The target was an HTH hxlR-type domain-containing protein from Bacteroidota.

Target sequence: MATPRKEFSTNTENLQTLAEACDVNEVLAQISLRWKMQVLYCIAEGISQFSTLKKAFPTMSDQILSTRLKELKEEFLVIAEPVENTTPPQIRYIPTEKGTQLLKIILDLHHWGLNWKMVGNNYCTMNLPRLMEEDRKEK

Starting binder: RRRRKRMIFFVDRDEDGRLYALVIFAFEEDGKPDYDFKGTIDVTDFSHEEIERLREEYYEELLNQ

The predicted pose of the binder on its target:
């Protein structure tokens, strides 16, 4: 029973290119900025205007929130669009497909981290996926 | 159960070097979202267990709404 090696070969080439470029650390650094992924998550939940995001993040200055929104736009994780029927024009943010895919990865990474801290040691391994599946149901 | 309800609970460090828990209650009724912004709580000196208890206390508050 042969696996579809053509598909695996294509995925293997993409993974090797990523590893050779060492781009993963740059991606992690960009998404790890303070409140950045949390702002993206709130936008995906519908908390999508500057004023409501300020209420969600009251300790974040206007300048920092503005910077996070600019970063999310420049990285094509969100788009800005006008809010219909507003008398001073208001802007709302909507996640792009790229932003939505990133949030799914972040949520999976969060769940992975929760599952493996139940072992309570310094090496979290993927050697125990069946046990982690049971723990995952509890969280 | 008039409406669907969820809690958003994040912990991250802000520019002042202090650790904050962000709490939002999200409600949806007939496809219309509504939010109760509970604010942030300075948890810099909280243990892990104290943060989990804080999360549980807010979740219980949500269930009573």
């Amino acid at each position: 029973m042969a696996t579809p090696r053509k598909e695996f070969s294509t995925n293997t080439e993409n993974l090797q290119t990523l590893a050779e470029a060492c781009d993963v650390n740059e991606v992690l650094a960009q998404i790890s900025l303070r409140w950045k992924m949390q702002v993206l998550y709130c936008i995906a939940e519908g908390i999508s205007q500057f004023s409501t995001l300020k209420k969600a993040f009251p300790t974040m200055s206007d300048q920092i929130l503005s910077t996070r929104l600019k970063e999310l736009k420049e990285e094509f994780l969100v788009i800005a669009e006008p809010v219909e029927n507003t008398t001073p024009p208001q802007i709302r943010y909507i996640p792009t497909e790229k932003g939505t895919q990133l949030l799914k990865i972040i949520l999976d990474l969060h769940h992975w981290g929760l599952n493996w801290k139940m072992v309570g040691n310094n090496y979290c391994t993927m050697n125990l996926p069946r046990l982690m599946e049971e723990d995952r149901k509890e969280k | 159960r008039r409406r669907r309800k969820r809690m958003i609970f994040f912990v991250d460090r802000d520019e002042d070097g202090r650790l904050y828990a962000l709490v939002i209650f999200a409600f949806e009724e007939d496809g219309k979202p509504d939010y109760d912004f509970k604010g942030t709580i300075d948890v810099t000196d909280f243990s892990h267990e104290e943060i989990e208890r804080l999360r549980e206390e807010y979740y219980e508050e949500l269930l009573n709404q």

Every structure and outcome here was computed, not measured.

The first design changed the binder's Asp12 to Ser, Asp14 to Glu, Leu22 to Lys and Thr40 to Arg. On the target, the aspartates had hydrogen-bonded to Arg34, Trp35, Gln38 and Thr59, Leu22 had touched Ala56 and Phe57, and Thr40 had touched Pro58. Versus the start, this design was predicted to bind worse. It had no reliable pose, but long, charged side chains may have suited that nonpolar patch poorly.

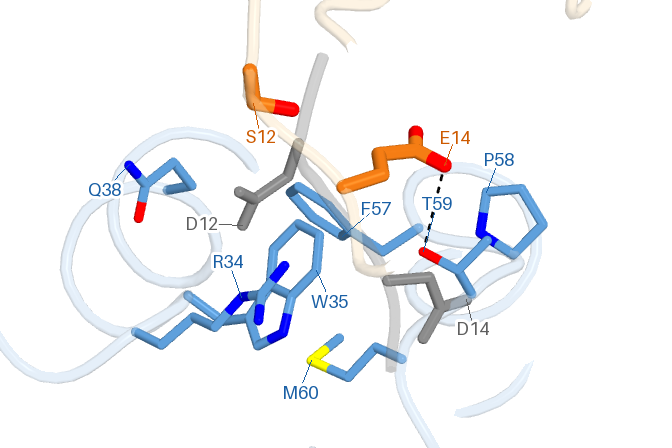
Asp14 to Glu and Asp12 to Ser (old side chains gray, new orange) near target Arg34, Trp35, Gln38 and Thr59 (blue). These views use one predicted model apiece and draw its polar contacts as dashes; some don't hold up in repeat predictions, and the text doesn't count them.

The start remained the working design, and next received Arg6 to Glu, Asp14 to Gly, Phe37 to Leu and Asn64 to Ser. Arg6 had formed a salt bridge with target Glu45, and Phe37 had covered target Ile47, Lys55 and Ala56. Taken alone, the model suggested this variant might well bind less tightly. Its placement was uncertain, though repulsion from Glu45 was a plausible cause.

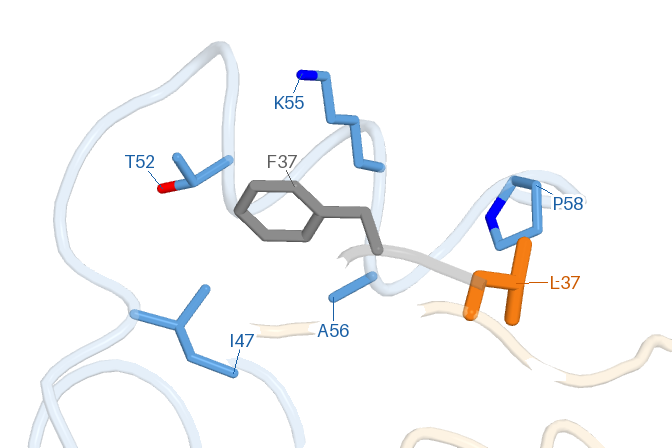
Phe37 to Leu near target Ile47, Lys55 and Ala56.

The third design paired Leu22 to Tyr, on the second strand facing target Ala56 and Phe57, with Tyr59 to Phe, a helix position without steady contact. I read the prediction as a loss for binding. No dependable contacts emerged to explain it.

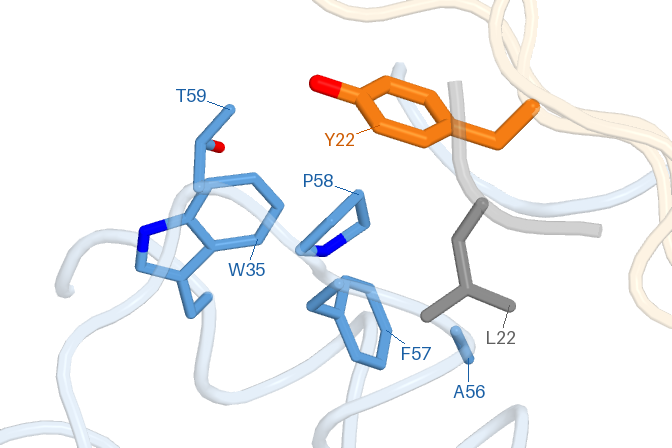
Leu22 to Tyr near target Trp35, Phe57 and Thr59.

Next came Tyr35 to Ala and His48 to Trp. Only Tyr35, on the third strand, had steadily engaged the target, at Gly46, Ile47 and the Glu45 backbone. Had these changes gone ahead, the working design would have remained the better predicted binder. The pose was unresolved, but alanine probably could not replace the ring's packing.

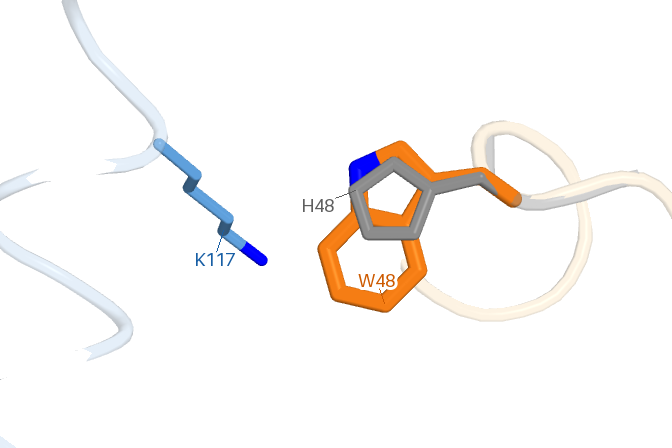
His48 to Trp near target Lys117, overlaid on the earlier pose.

The fifth design combined Arg6 to Lys, Phe10 to Asn, Asp14 to Trp and Tyr35 to Ile. Phe10, on the first strand, had rested against target Gln38 and Tyr41. Against the working design, modelled binding was worse. No trustworthy pose appeared; removing two interface rings may have cost too much.

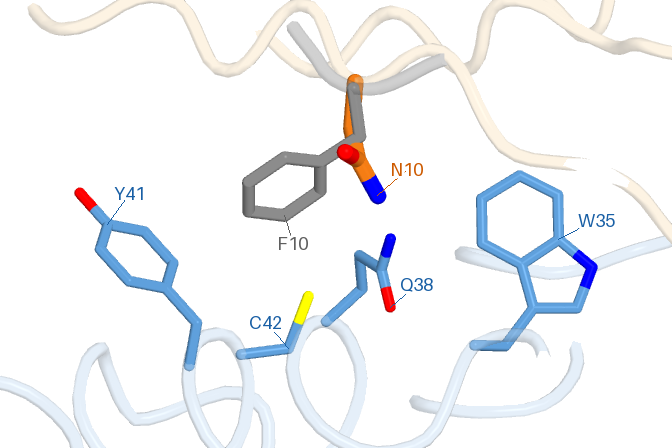
Phe10 to Asn near target Gln38 and Tyr41, overlaid on the earlier pose.

Arg6 to Glu, Leu22 to Phe, Tyr35 to Leu and Arg55 to Glu followed. The first three had contacted the target around Glu45 and Ala56, while Arg55 had no steady partner. By prediction, this variant might well bind less tightly than the working design. It lacked a clear placement, and charge reversal opposite Glu45 was again a suspect.

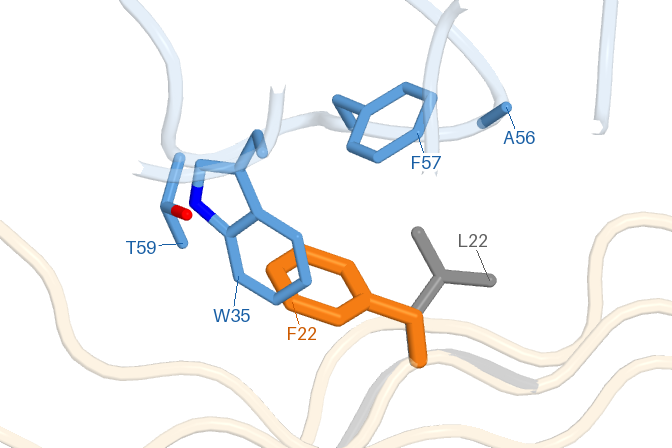
Leu22 to Phe near target Ala56 and Phe57, overlaid on the earlier pose.

The seventh design changed Phe37 to Tyr, over target Ile47, Lys55 and Ala56, and the helix's Arg55 to Phe. As I saw it, this was a computed loss for binding. Without a credible pose, I could only guess that the added hydroxyl fitted poorly.

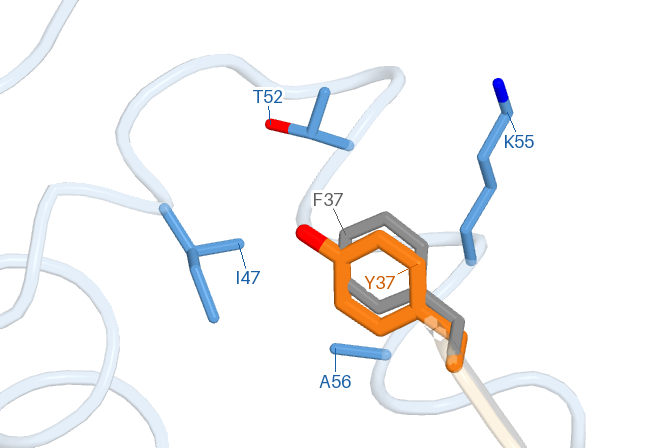
Phe37 to Tyr near target Ile47, Thr52 and Ala56, overlaid on the earlier pose.

Arg13 to Glu and Asp14 to Ser altered neighbors that had hydrogen-bonded with target Arg34, with Asp14 also reaching target Thr59. With these changes made, the working design was still expected to be the better binder. The pose was uncertain, but shorter serine might have missed Thr59.

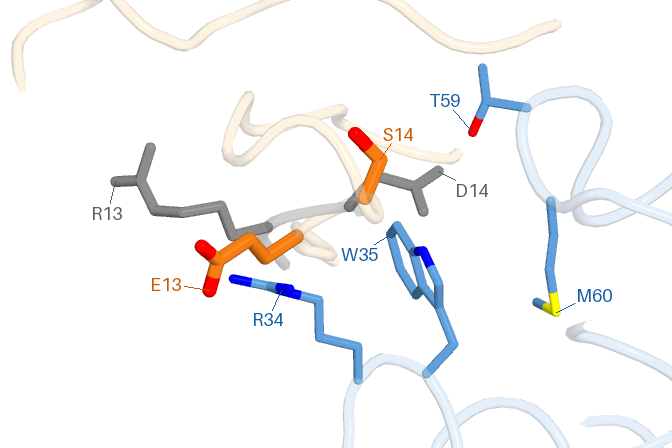
Asp14 to Ser and Arg13 to Glu near target Arg34 and Thr59, overlaid on the earlier pose.

The ninth design carried Arg13 to Ile, Glu15 to Arg, Tyr20 to Arg and Leu22 to Phe. Glu15, in a loop, had touched target Ile64, and Tyr20 had leaned on target Thr59. Versus the working design, predicted binding was worse. No reliable contacts showed why.

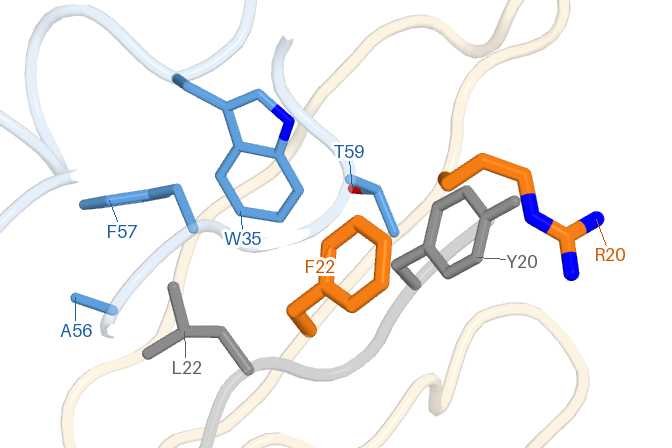
Leu22 to Phe and Tyr20 to Arg near target Phe57 and Thr59, overlaid on the earlier pose.

Then came Arg1 to Gln and Asp12 to Gln. Arg1 had no steady partner, while Asp12 had lain against target Trp35, hydrogen-bonding to its backbone and to target Gln38. On its own, the prediction suggested this variant might well bind more tightly than the working design. Gln12 lost the backbone bond but kept the other contacts. The binder shifted, its Arg4 pairing with target Glu133, Phe9 meeting target Tyr123 and Asp14 bonding to target Trp35. The longer, neutral Gln12 may have allowed this, though it was never tested alone. Both changes were kept.

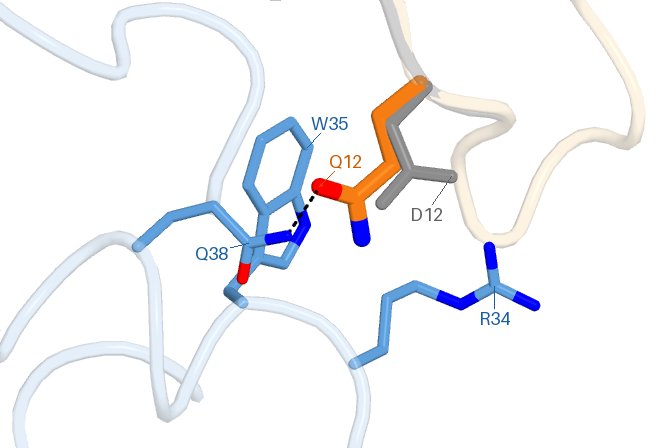
Asp12 to Gln near target Trp35 and Gln38, with the old binder overlaid on the new pose.

The eleventh design added Ile8 to Leu, Leu22 to Tyr, Tyr35 to Phe and Arg55 to Glu. Ile8 had touched target Tyr41 and Glu45, Leu22 and Tyr35 still had their earlier partners, and Arg55 had grazed target Tyr123. To my eye, the result was a predicted gain for binding. In a shifted pose, Tyr22 spread across target Trp35, Phe57, Pro58 and Thr59, hydrogen-bonding to the last, and Glu55 formed a salt bridge with target Arg130. These plausibly outweighed losing Tyr35's hydrogen bond and Arg4's salt bridge. Tyr22 and Glu55 had each appeared in losing designs, so context apparently mattered. All four changes were carried forward.

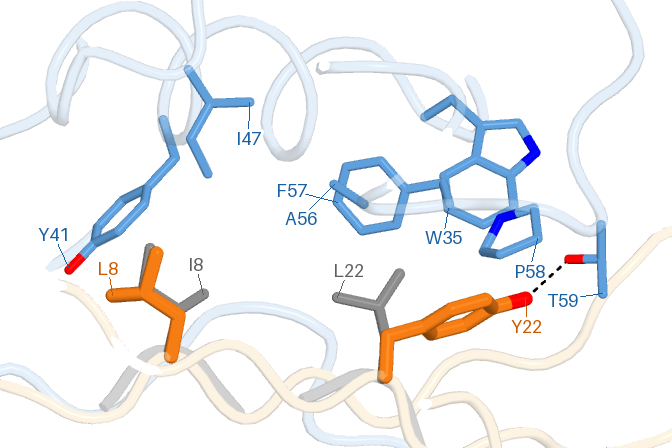
Leu22 to Tyr and Ile8 to Leu near target Trp35, Tyr41 and Thr59, with the old binder overlaid on the new pose.

Arg13 to Ala came next, with Ile51 to Lys, Glu52 to Lys and Leu63 to Ile in the helix. Ile51 had rested on target Tyr123, Glu52 had brushed it, and Leu63 had grazed target Glu134. Had these gone ahead, the working design would have stayed the better modelled binder. Ala13 kept the backbone bond to target Arg34, but Lys51 only skimmed Tyr123 and Ile63 lost contact, suggesting that poorer helix packing was responsible.

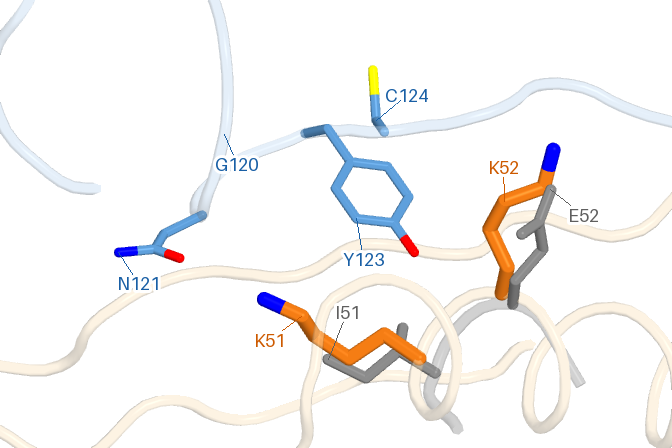
Ile51 to Lys and Glu52 to Lys near target Asn121 and Tyr123.

The thirteenth design changed Glu15 to Ser, Leu19 to Gln, Ile24 to Leu and Leu62 to Tyr. Ile24 had sat against target Ile47 and Ala56; the others made little or no contact. Versus the working design, it was predicted to bind far worse. No convincing pose formed, but the patch may have preferred isoleucine's branching, or Gln19 may have unsettled the fold.

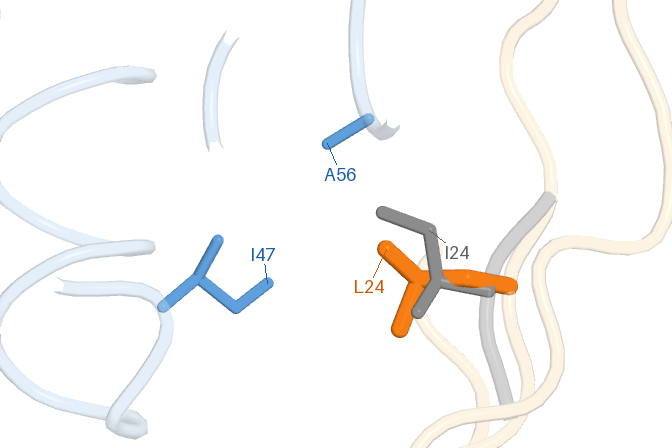
Ile24 to Leu near target Ile47 and Ala56.

Leu8 to Phe, Phe9 to Glu, Phe10 to Ala and Glu55 to Gln followed. Phe10 had nestled among target Gln38, Tyr41, Cys42, Phe57, Leu128 and Pro129, its two neighbors touched less, and Glu55 had paired with target Arg130. As modelled, this variant might well bind far less tightly than the working design. Its pose was unresolved; an emptied pocket and a lost salt bridge were likely causes.

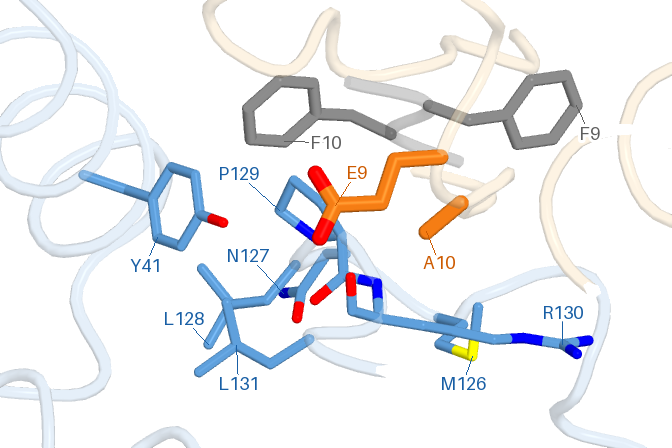
Phe10 to Ala and Phe9 to Glu near target Tyr41, Leu128 and Pro129, overlaid on the earlier pose.

The fifteenth design combined Pro33 to Lys, Asp34 to Glu, Thr40 to Ala and Tyr59 to Phe. Pro33 had grazed target Glu45, Asp34 had no steady partner, Thr40 had brushed target Pro58 and Thr59, and Tyr59 had contacted target Glu134 and Asp135. I read this as a predicted gain for binding. Lys33 hydrogen-bonded to Glu45's backbone, Ala40 settled on Pro58, and Phe59 lay against target Met132 and Glu133. Binder Arg4 regained its salt bridge, and Lys5 paired backbones with target Glu134. A closer fit along the target's tail probably helped, though no change was isolated. All four were kept.

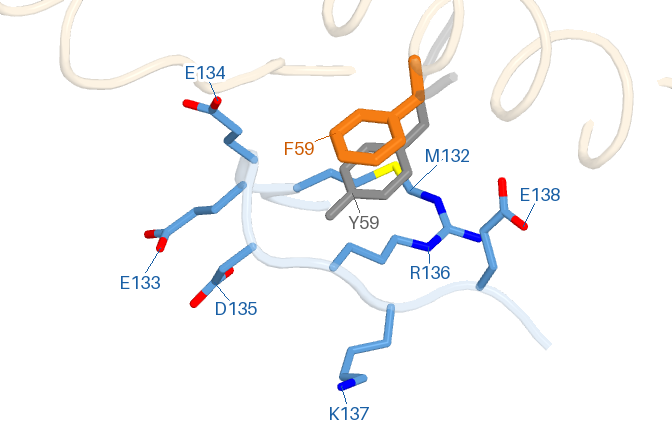
Tyr59 to Phe near target Met132, Glu133 and Glu134.

Another design made Arg6 to Lys, Leu8 to Phe, Lys33 to His and Glu56 to Ala. The first three had all contacted target Glu45, with Arg6 also touching target Leu131 and Glu133; Glu56 had no steady partner. With these in place, the working design remained by far the better predicted binder. Lys6 kept its salt bridge, but His33 lost contact, Phe8 traded target Tyr41 for Leu131, and binder Arg4's bridge disappeared. The bulkier ring may have disturbed this region.

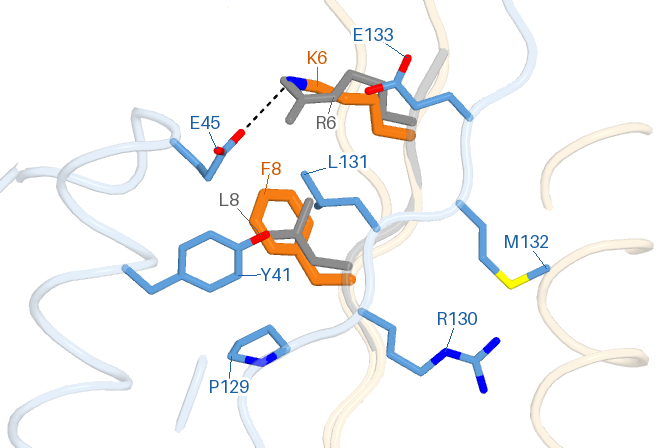
Leu8 to Phe and Arg6 to Lys near target Tyr41, Glu45 and Leu131.

The fifteenth design was the best overall, with far better predicted binding than the start.

Final binder: QRRRKRMLFFVQRDEDGRLYAYVIFAFEEDGKKEFDFKGAIDVTDFSHEEIERLEEEYFEELLNQ

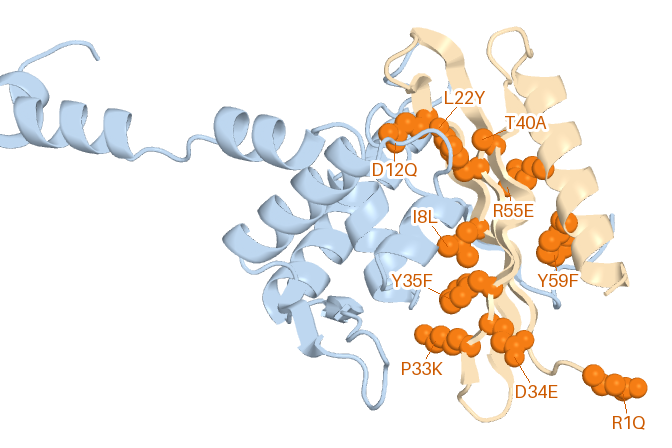
The final complex, with the target pale blue, the binder pale orange and side chains that differ from the start as orange spheres.

The predictions favored a binder whose first strand paired backbones, through Lys5, Met7 and Phe9, with target Glu134, Met132 and Arg130. Complementary charges flanked it: Arg4 opposite target Glu133, Arg6 opposite target Glu45, and Glu55 opposite target Arg130. Aromatic rings at binder positions 10, 22, 35, 37 and 59 carried much of the packing, supported by aliphatic side chains at 8, 24 and 51, while Gln12, Asp14, Tyr22 and Lys33 supplied hydrogen bonds. The predictions disfavored designs that put an acid at binder position 6 or phenylalanine at 8, removed the rings at 10, 35 or 37, or replaced Asp14. Because changes always came in groups, each single-position preference remained an inference.